# Reading an antibody interface on a barstar-domain protein

The surface this antibody covers is a short helical stretch with a loop on either side. One loop and the strand before it carry acidic side chains, the helix presents an arginine, a glutamine and small alanines, and the other loop is rich in glycine. The target is a barstar (barnase inhibitor) domain-containing protein from Arenimonas.

Target sequence: MSLHPLQSLLVEPDQSGAFYLTASDLGPLLDAAEGLGFRCVTVDLADCTDKAGLLRQLAAAFAFPPGFGLNWDSLSDALCDLSWLPAEGYVLGLESPGALREDCPDDFATLVAVLEGVSLAWREAGRPFWSFIALPDDEFDALAP

Starting antibody Fv: VH: DVQLKQSGPGLVQPSQSLSITCTVSGFSLSSYLVHWVRQSPGKGLEWLGVIDTEDEPSYNAAFISRLTISKDNSKSQVFFKMNSLQANDTGIYYCGRDNGVYAIDYWGQGTSVTVSS VL: DIQMTQTTSSLSASLGDRVTISCRASQDVKNLLNWYQQKPDGTVKLLIYYASKLDSGVPSRFSGSGSGTDYSLTISNLEQEDIATYFCQQIFSSNPTFGGGTKLEIK

Computed backbone of the complex, before any changes:
Amino acid sequence: MSLHPLQSLLVEPDQSGAFYLTASDLGPLLDAAEGLGFRCVTVDLADCTDKAGLLRQLAAAFAFPPGFGLNWDSLSDALCDLSWLPAEGYVLGLESPGALREDCPDDFATLVAVLEGVSLAWREAGRPFWSFIALPDDEFDALAP
Amino acid sequence: DVQLKQSGPGLVQPSQSLSITCTVSGFSLSSYLVHWVRQSPGKGLEWLGVIDTEDEPSYNAAFISRLTISKDNSKSQVFFKMNSLQANDTGIYYCGRDNGVYAIDYWGQGTSVTVSS
Amino acid sequence: DIQMTQTTSSLSASLGDRVTISCRASQDVKNLLNWYQQKPDGTVKLLIYYASKLDSGVPSRFSGSGSGTDYSLTISNLEQEDIATYFCQQIFSSNPTFGGGTKLEIK
Repeated sequence: MSLHPLQSLLVEPDQSGAFYLTASDLGPLLDAAEGLGFRCVTVDLADCTDKAGLLRQLAAAFAFPPGFGLNWDSLSDALCDLSWLPAEGYVLGLESPGALREDCPDDFATLVAVLEGVSLAWREAGRPFWSFIALPDDEFDALAP
Repeated sequence: DVQLKQSGPGLVQPSQSLSITCTVSGFSLSSYLVHWVRQSPGKGLEWLGVIDTEDEPSYNAAFISRLTISKDNSKSQVFFKMNSLQANDTGIYYCGRDNGVYAIDYWGQGTSVTVSS
Repeated sequence: DIQMTQTTSSLSASLGDRVTISCRASQDVKNLLNWYQQKPDGTVKLLIYYASKLDSGVPSRFSGSGSGTDYSLTISNLEQEDIATYFCQQIFSSNPTFGGGTKLEIK
């Protein structure tokens, strides 16, 4: 009941995409998505400093089958498939991305671009795929123009 | 049938180089990563490195100054070269196929390497 | 580097027993953990990936569990062919380190 407005947003495929938010806002969104029966996946990137580690953690979190390949194209293909995790909607929460963003900014930008493309692909199937990138409030203030 | 066949055992003098060829069959090197691992009495199993589907190697930092991994996709061969061997490099060296999610599902038979002191 | 510790280096059990082999990481490895079996002749097989997923063709008497820093491999209904040394490996870091191994023998 208290999560009605968030659930109304989450069910809309056309609104889905990759978004930054504060770390304190992620929990309520995940709770709302779980209440809808969506597949919720969280990845804690606190100790993640490179592309290979990022891809290994994503593969484990989404339970990618053998044959994934550990590259950007395989990530896109797997996230656009997810036939082993059937759901009416998907939510990815990325926590503590600071080390990856600092050490590998180009790879982080590529990750965001891949996630946006995944959301567009799922829109065509009529299902939302949400990516929420949680930042501390002070980092979030630093990003504001 | 997936197989990885390694060149034979080696006796190596100190400060010399080790070269191992891993010849694969039953899969394409353009589709699967190949890892190198060694097993020694003093250090157990050690991951040495991997070569990916884009022909880019990654190495254990402790070996990066003396290890080169490369491959020839058309010949189905992965090449391992390690320089400046010492007695504590004695062990069994394996190549192994990545299952696509960083686990080695098929292993070569191993190459026994002895560095004389 | 992440240290992987298998405190039990050797273990004896009877046929039909349930055996649990422990593996502890020096930090959280986010379930990015493999288990391998090395037979006495030196051949190595993958048993478990993602801490709990069985590789194709692995008997269902093998199972993996755990999270964070503490992981376990369980063999139920022990069989003669299970005589081997068992290794964990984390794949979280850029150096995928192995545990020291646990040698399993049948009484």

Numbering runs sequentially along each chain. All structures are computed, and every outcome comes from comparing modelled interfaces, with nothing measured. Each round mutates the working design, the best so far, and is compared with it.

## Round 1

What happens with VH L33→K + VL Y50→D?

Prediction: Binding is greatly impaired, and the working design stands. VL Y50, in CDR-L2, lies against target A59, A60 and A63 and hydrogen-bonds to the backbone of A59 and F64. VH L33, in CDR-H1, grazes target G69 and L70. The variant has no reliable placement. Charges probably suit these nonpolar surroundings poorly, though either mutation could be responsible.

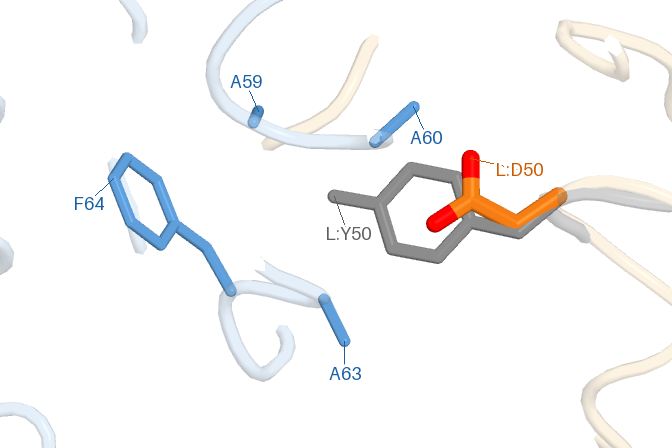
VL Y50→D, overlaid on the earlier pose near target A59, A60, A63 and F64, with the old side chain gray, the new one orange and target residues blue. The close-ups each come from a single predicted structure, whose polar contacts are dashed; only those that persist from model to model count as bonds in the text.

## Round 2

How does VH Y102→P + VL S93→D fare?

Prediction: The pair severely impairs binding and is dropped. VH Y102, in CDR-H3, rests against target R56 and L70, while VL S93, in CDR-L3, makes a backbone hydrogen bond to R56. No dependable complex emerges. Proline removes a broad ring and restricts the backbone, and aspartate's possible attraction to the arginine evidently does not rescue the pair.

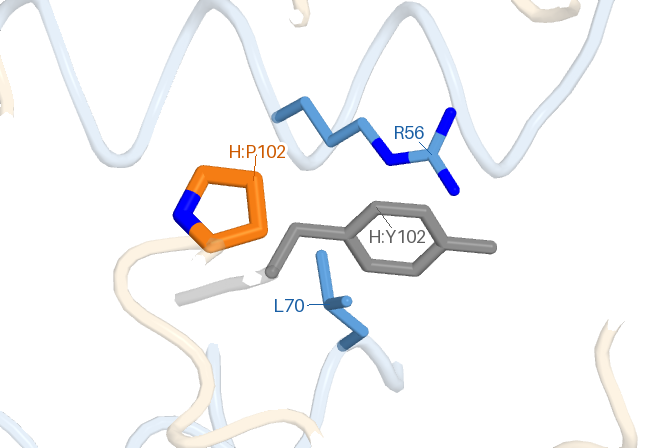
VH Y102→P beside target R56 and L70.

## Round 3

What follows from VL F92→Y + VL N95→T?

Prediction: These CDR-L3 mutations improve binding, and both enter the working design. Like the phenylalanine, VL Y92 sits against target D47 and Q57 and makes a backbone hydrogen bond to R56. It adds a hydrogen bond to D47, a natural partner for a hydroxyl. VL position 95 has no lasting target contact before or after. The new bond is a plausible explanation, but an indirect effect of threonine cannot be excluded.

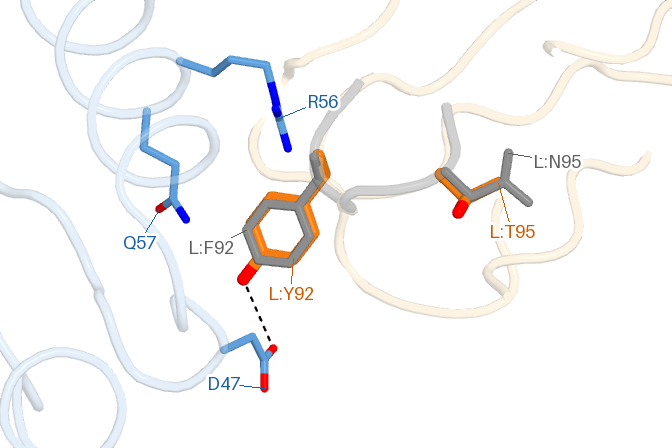
VL F92→Y + VL N95→T, with target D47, R56 and Q57.

## Round 4

Where does VH N99→D + VH V101→P + VL L32→I lead?

Prediction: Binding is heavily impaired, so none is kept. In CDR-H3, VH D99 preserves the backbone bond to target G67 and adds contact with P66, but VH P101 gives up the valine's contact with target F68. VH G100 loses its backbone bond to target G69, which VH L33 now touches. In CDR-L1, VL I32 keeps target A60 but loses Q57. Proline may distort CDR-H3, although the mutations cannot be separated here.

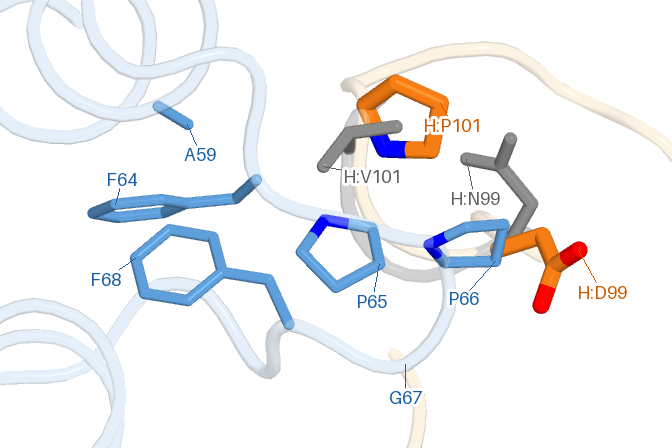
VH N99→D + VH V101→P, with target A59 and the stretch from F64 to F68.

## Round 5

And VH N99→G + VL Y92→V?

Prediction: The combination impairs binding by a wide margin and is set aside. VH N99 bonds backbone to backbone with target G67, and VL Y92 engages D47, R56 and Q57. The model cannot place the variant with confidence. Glycine may loosen CDR-H3, and valine has neither the tyrosine's flat face nor its hydroxyl.

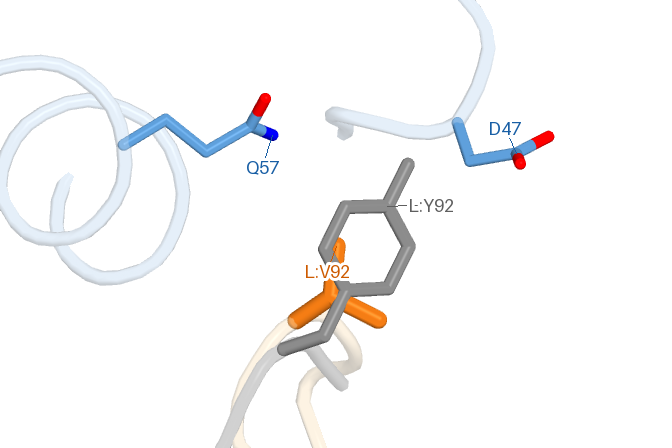
VL Y92→V near target D47 and Q57.

## Round 6

What comes of VH N99→L + VL Y50→V + VL Y92→F?

Prediction: Binding improves greatly, and all three pass into the working design. VH L99 keeps the backbone bond to target G67 and adds contact with P66, a good nonpolar partner for leucine. VL V50 retains only target A60 from the tyrosine's contacts. VL F92 holds the bond to target R56 and still rests on D47, but loses the D47 hydrogen bond and the Q57 contact.

Elsewhere, VH Y32 meets target G67, VH L33 meets G69, and VL K30 bonds to the backbone of D44. VH G100 loses its bond to target G69, VH V101 leaves F68, and VL L32 leaves A60. So many losses make the gain hard to explain from contacts, and no single mutation can claim it.

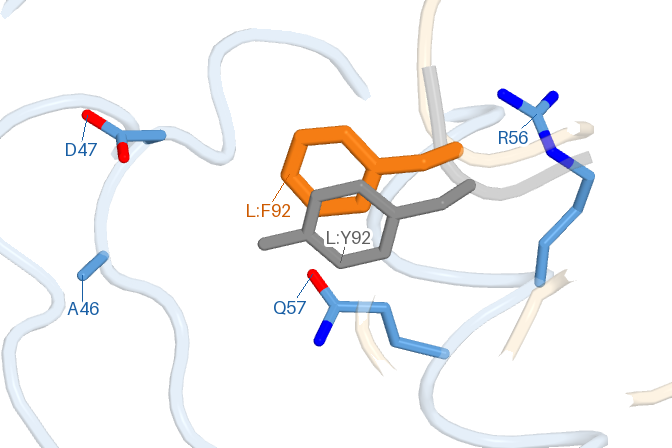
VL Y92→F, with target A46, D47, R56 and Q57.

## Round 7

What does VL L32→I do on its own?

Prediction: It sharply impairs binding, and leucine stays. VL L32 leans on target Q57 in the helix, whereas the isoleucine variant finds no trustworthy pose. The two residues are equal in size and similarly hydrophobic, so shape is the likely issue: isoleucine branches closer to the backbone.

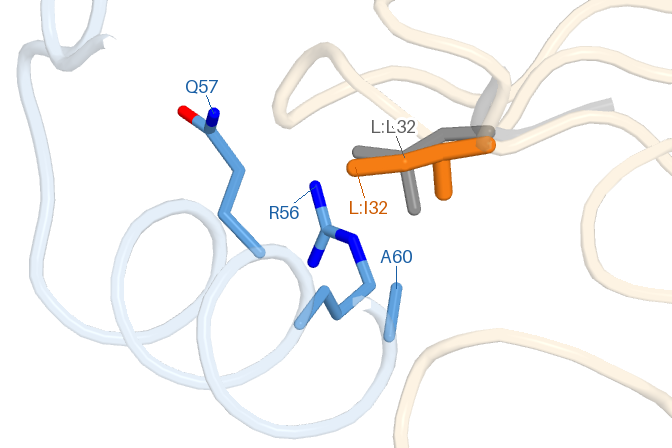
VL L32→I, overlaid on the earlier pose near target R56, Q57 and A60.

## Round 8

How does the interface respond to VH L99→F?

Prediction: Binding is strongly impaired, so the mutation is discarded. Phenylalanine keeps the leucine's contact with target P66 and its backbone bond to G67, and even adds a backbone bond to F68. The contacts do not explain this result.

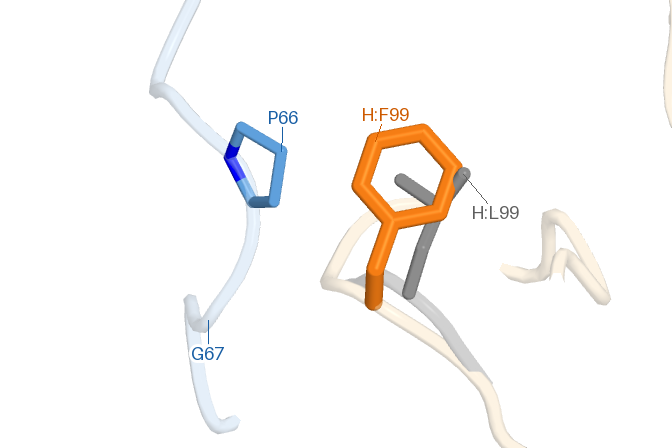
VH L99→F beside target P66 and G67.

## Round 9

What about VH L33→W + VH G100→M?

Prediction: A large impairment of binding leaves the working design unchanged. VH L33 lies against target G69 and L70, and VH G100 only brushes F68 and L70. The variant's position on the target is uncertain. Both mutations add bulk beside the same loop, which suggests crowding, and methionine may also disfavor a backbone shape that glycine allows.

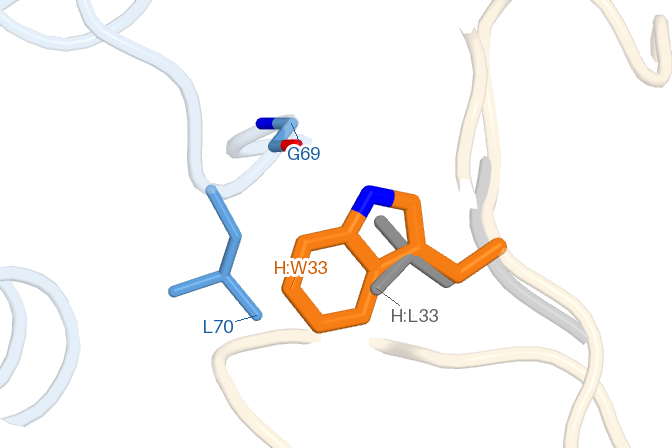
VH L33→W, overlaid on the earlier pose near target G69 and L70.

## Round 10

What is the effect of VL I91→L?

Prediction: This CDR-L3 mutation markedly impairs binding and is not kept. Isoleucine makes a backbone hydrogen bond to target R56, while leucine merely rests against that residue, and the antibody shifts. VH V101 gains contact with target R56, F68 and L70, but VH Y102 loses R56 and L70, and VH L99 loses its bond to G67. Moving the side chain's branch point seems to disturb both chains' fit.

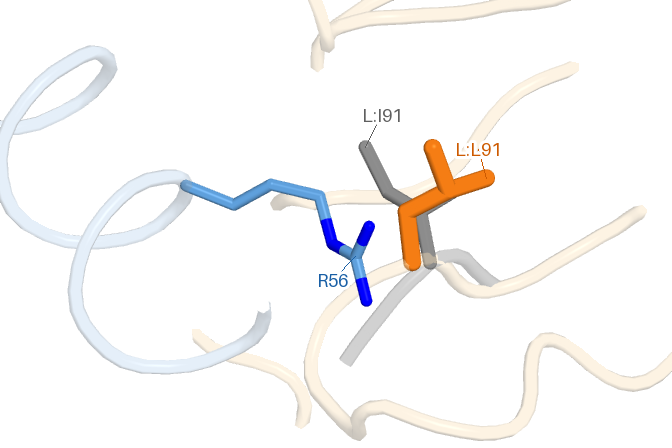
VL I91→L beside target R56.

## Round 11

How does VL S94→L turn out?

Prediction: Binding is badly impaired, and serine remains. VL S94, in CDR-L3, makes only glancing contact with target D50 and R56. With leucine, no convincing complex forms in the model. A larger, greasy side chain may be a poor neighbor for these charged residues, so a light contact need not mean spare room.

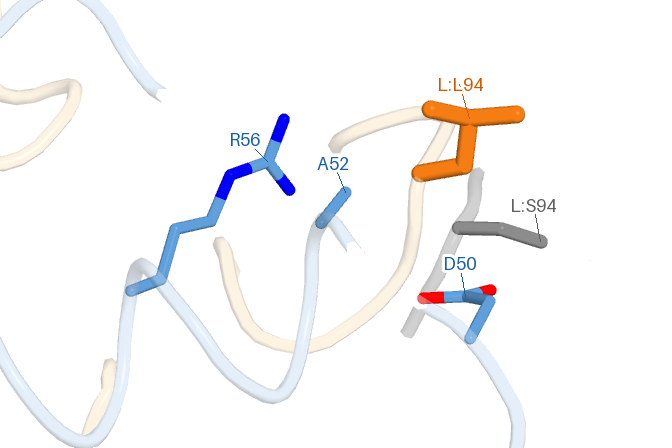
VL S94→L near target D50, A52 and R56.

## Round 12

What if the mutation is VH Y102→M?

Prediction: Methionine impairs binding substantially, so tyrosine is retained. VH Y102 spans target R56 and L70, and without it the pose is unreliable. An aromatic ring can lie against both an arginine and a leucine, which a flexible methionine may do less well. The same reasoning fits the proline of round 2.

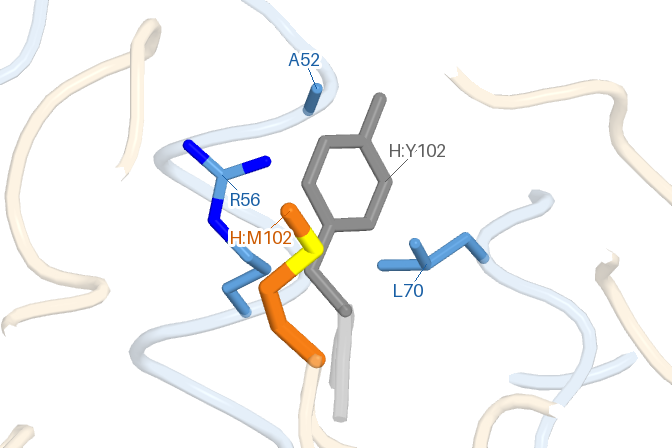
VH Y102→M, with target A52, R56 and L70.

## Round 13

What results from VH Y32→Q + VL L32→N + VL K53→H?

Prediction: Together they greatly impair binding and are left behind. VH Y32 covers target G67, VL L32 meets Q57, and VL K53, in CDR-L2, skims A63. The variant cannot be positioned reliably. Trading a ring and a leucine for polar amides may cost packing, but the blame cannot be divided.

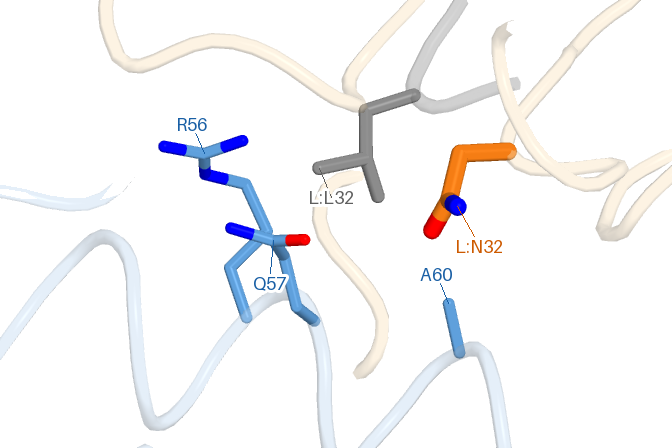
VL L32→N near target R56, Q57 and A60.

## Round 14

Where does VH T53→Y + VH L99→M leave the design?

Prediction: Binding suffers a major impairment, and neither mutation is adopted. VH T53, in CDR-H2, hydrogen-bonds to target N71, while VH L99 engages P66 and G67. No credible pose remains to inspect. Tyrosine would hold its hydroxyl much farther out than threonine does, and methionine may fit the loop less snugly than leucine.

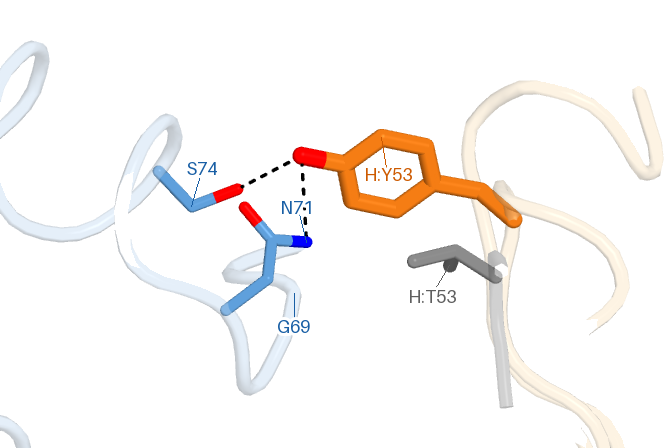
VH T53→Y near target G69, N71 and S74.

## Round 15

What do we get from VH E54→T + VL F92→V?

Prediction: The pair impairs binding severely, and the working design holds. VH E54, in CDR-H2, lies at the edge of target K51 and N71, and VL F92 engages D47 and R56. The modelled placement becomes doubtful. Threonine removes a negative charge near a lysine, and valine removes a ring. As in round 5, valine at VL 92 comes with another mutation, so its own cost is unknown.

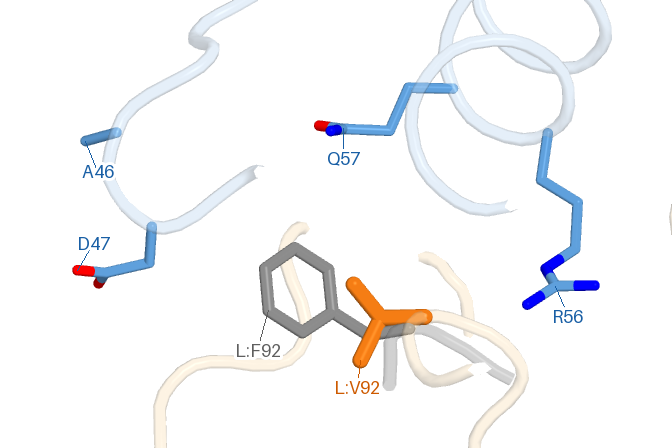
VL F92→V, with target A46, D47, R56 and Q57.

## Round 16

What does VH T53→D bring?

Prediction: Binding is greatly impaired, so threonine stays. VH T53 hydrogen-bonds to target N71, and the aspartate variant yields no dependable pose. Aspartate can accept hydrogen bonds but normally cannot donate them, and it adds a charge. Taken with round 14, this suggests a preference for a small, neutral polar side chain.

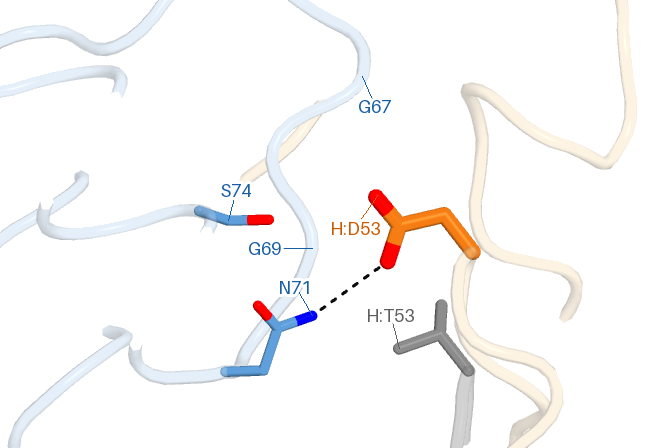
VH T53→D near target G67, G69, N71 and S74.

## Round 17

How does VL I91→V compare?

Prediction: Valine improves binding and joins the working design. The backbone hydrogen bond to target R56 survives. VL L32 gains contact with R56 and VL F92 regains Q57, while VL K30 loses its bond to the backbone of target D44. Unlike the leucine of round 10, valine keeps isoleucine's branching near the backbone, and its smaller size may let its neighbors settle closer to the helix.

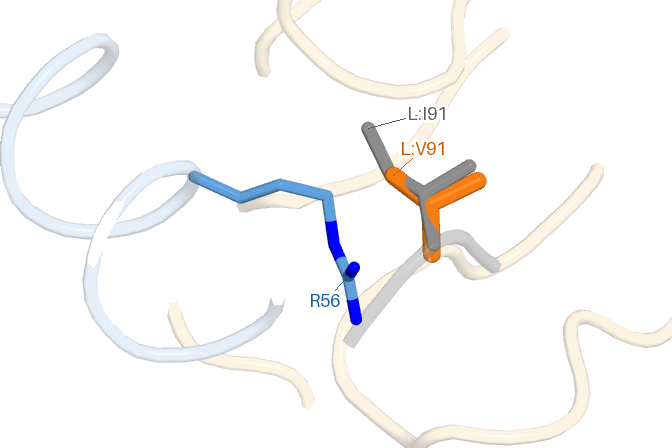
VL I91→V beside target R56.

## What this target wants

The design from round 17 is the best overall, with a confidently modelled interface and greatly improved predicted binding over the start. It carries VH N99→L + VL Y50→V + VL I91→V + VL N95→T, with VL 92 back at phenylalanine.

Final antibody Fv: VH: DVQLKQSGPGLVQPSQSLSITCTVSGFSLSSYLVHWVRQSPGKGLEWLGVIDTEDEPSYNAAFISRLTISKDNSKSQVFFKMNSLQANDTGIYYCGRDLGVYAIDYWGQGTSVTVSS VL: DIQMTQTTSSLSASLGDRVTISCRASQDVKNLLNWYQQKPDGTVKLLIYVASKLDSGVPSRFSGSGSGTDYSLTISNLEQEDIATYFCQQVFSSTPTFGGGTKLEIK

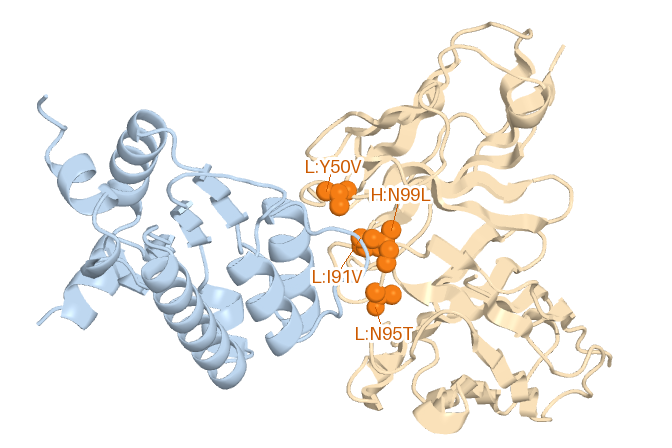
The final complex, with the target pale blue, the antibody pale orange and side chains that differ from the start as orange spheres.

The predictions favor an interface centered on target R56, with backbone hydrogen bonds from VL V91, F92 and S93 and side-chain contact from VH Y102 and VL L32. They prefer a compact residue branched near the backbone at VL 91, leucine at VL 32, and aromatic rings at VH 102 and probably VL 92. VL V50 against target A60 belongs to the favored combination, though it is never tested alone.

Along the glycine-rich loop, the favored design sets VH L99 and Y32 at target G67, VH L33 at L70, and the small hydroxyl of VH T53 at N71. Salt bridges flank the site, from VH E54 to target K51 and from VL K30 to target D44.

The predictions argue against extra bulk at VH 99 or VL 94, aspartate at VH 53, and methionine at VH 102. Prolines in CDR-H3 and new charges in nonpolar patches also look unfavorable, though only in combinations. Above all, avoid assuming that leucine and isoleucine are interchangeable: at VL 32 and VL 91, that swap alone is predicted to impair binding greatly.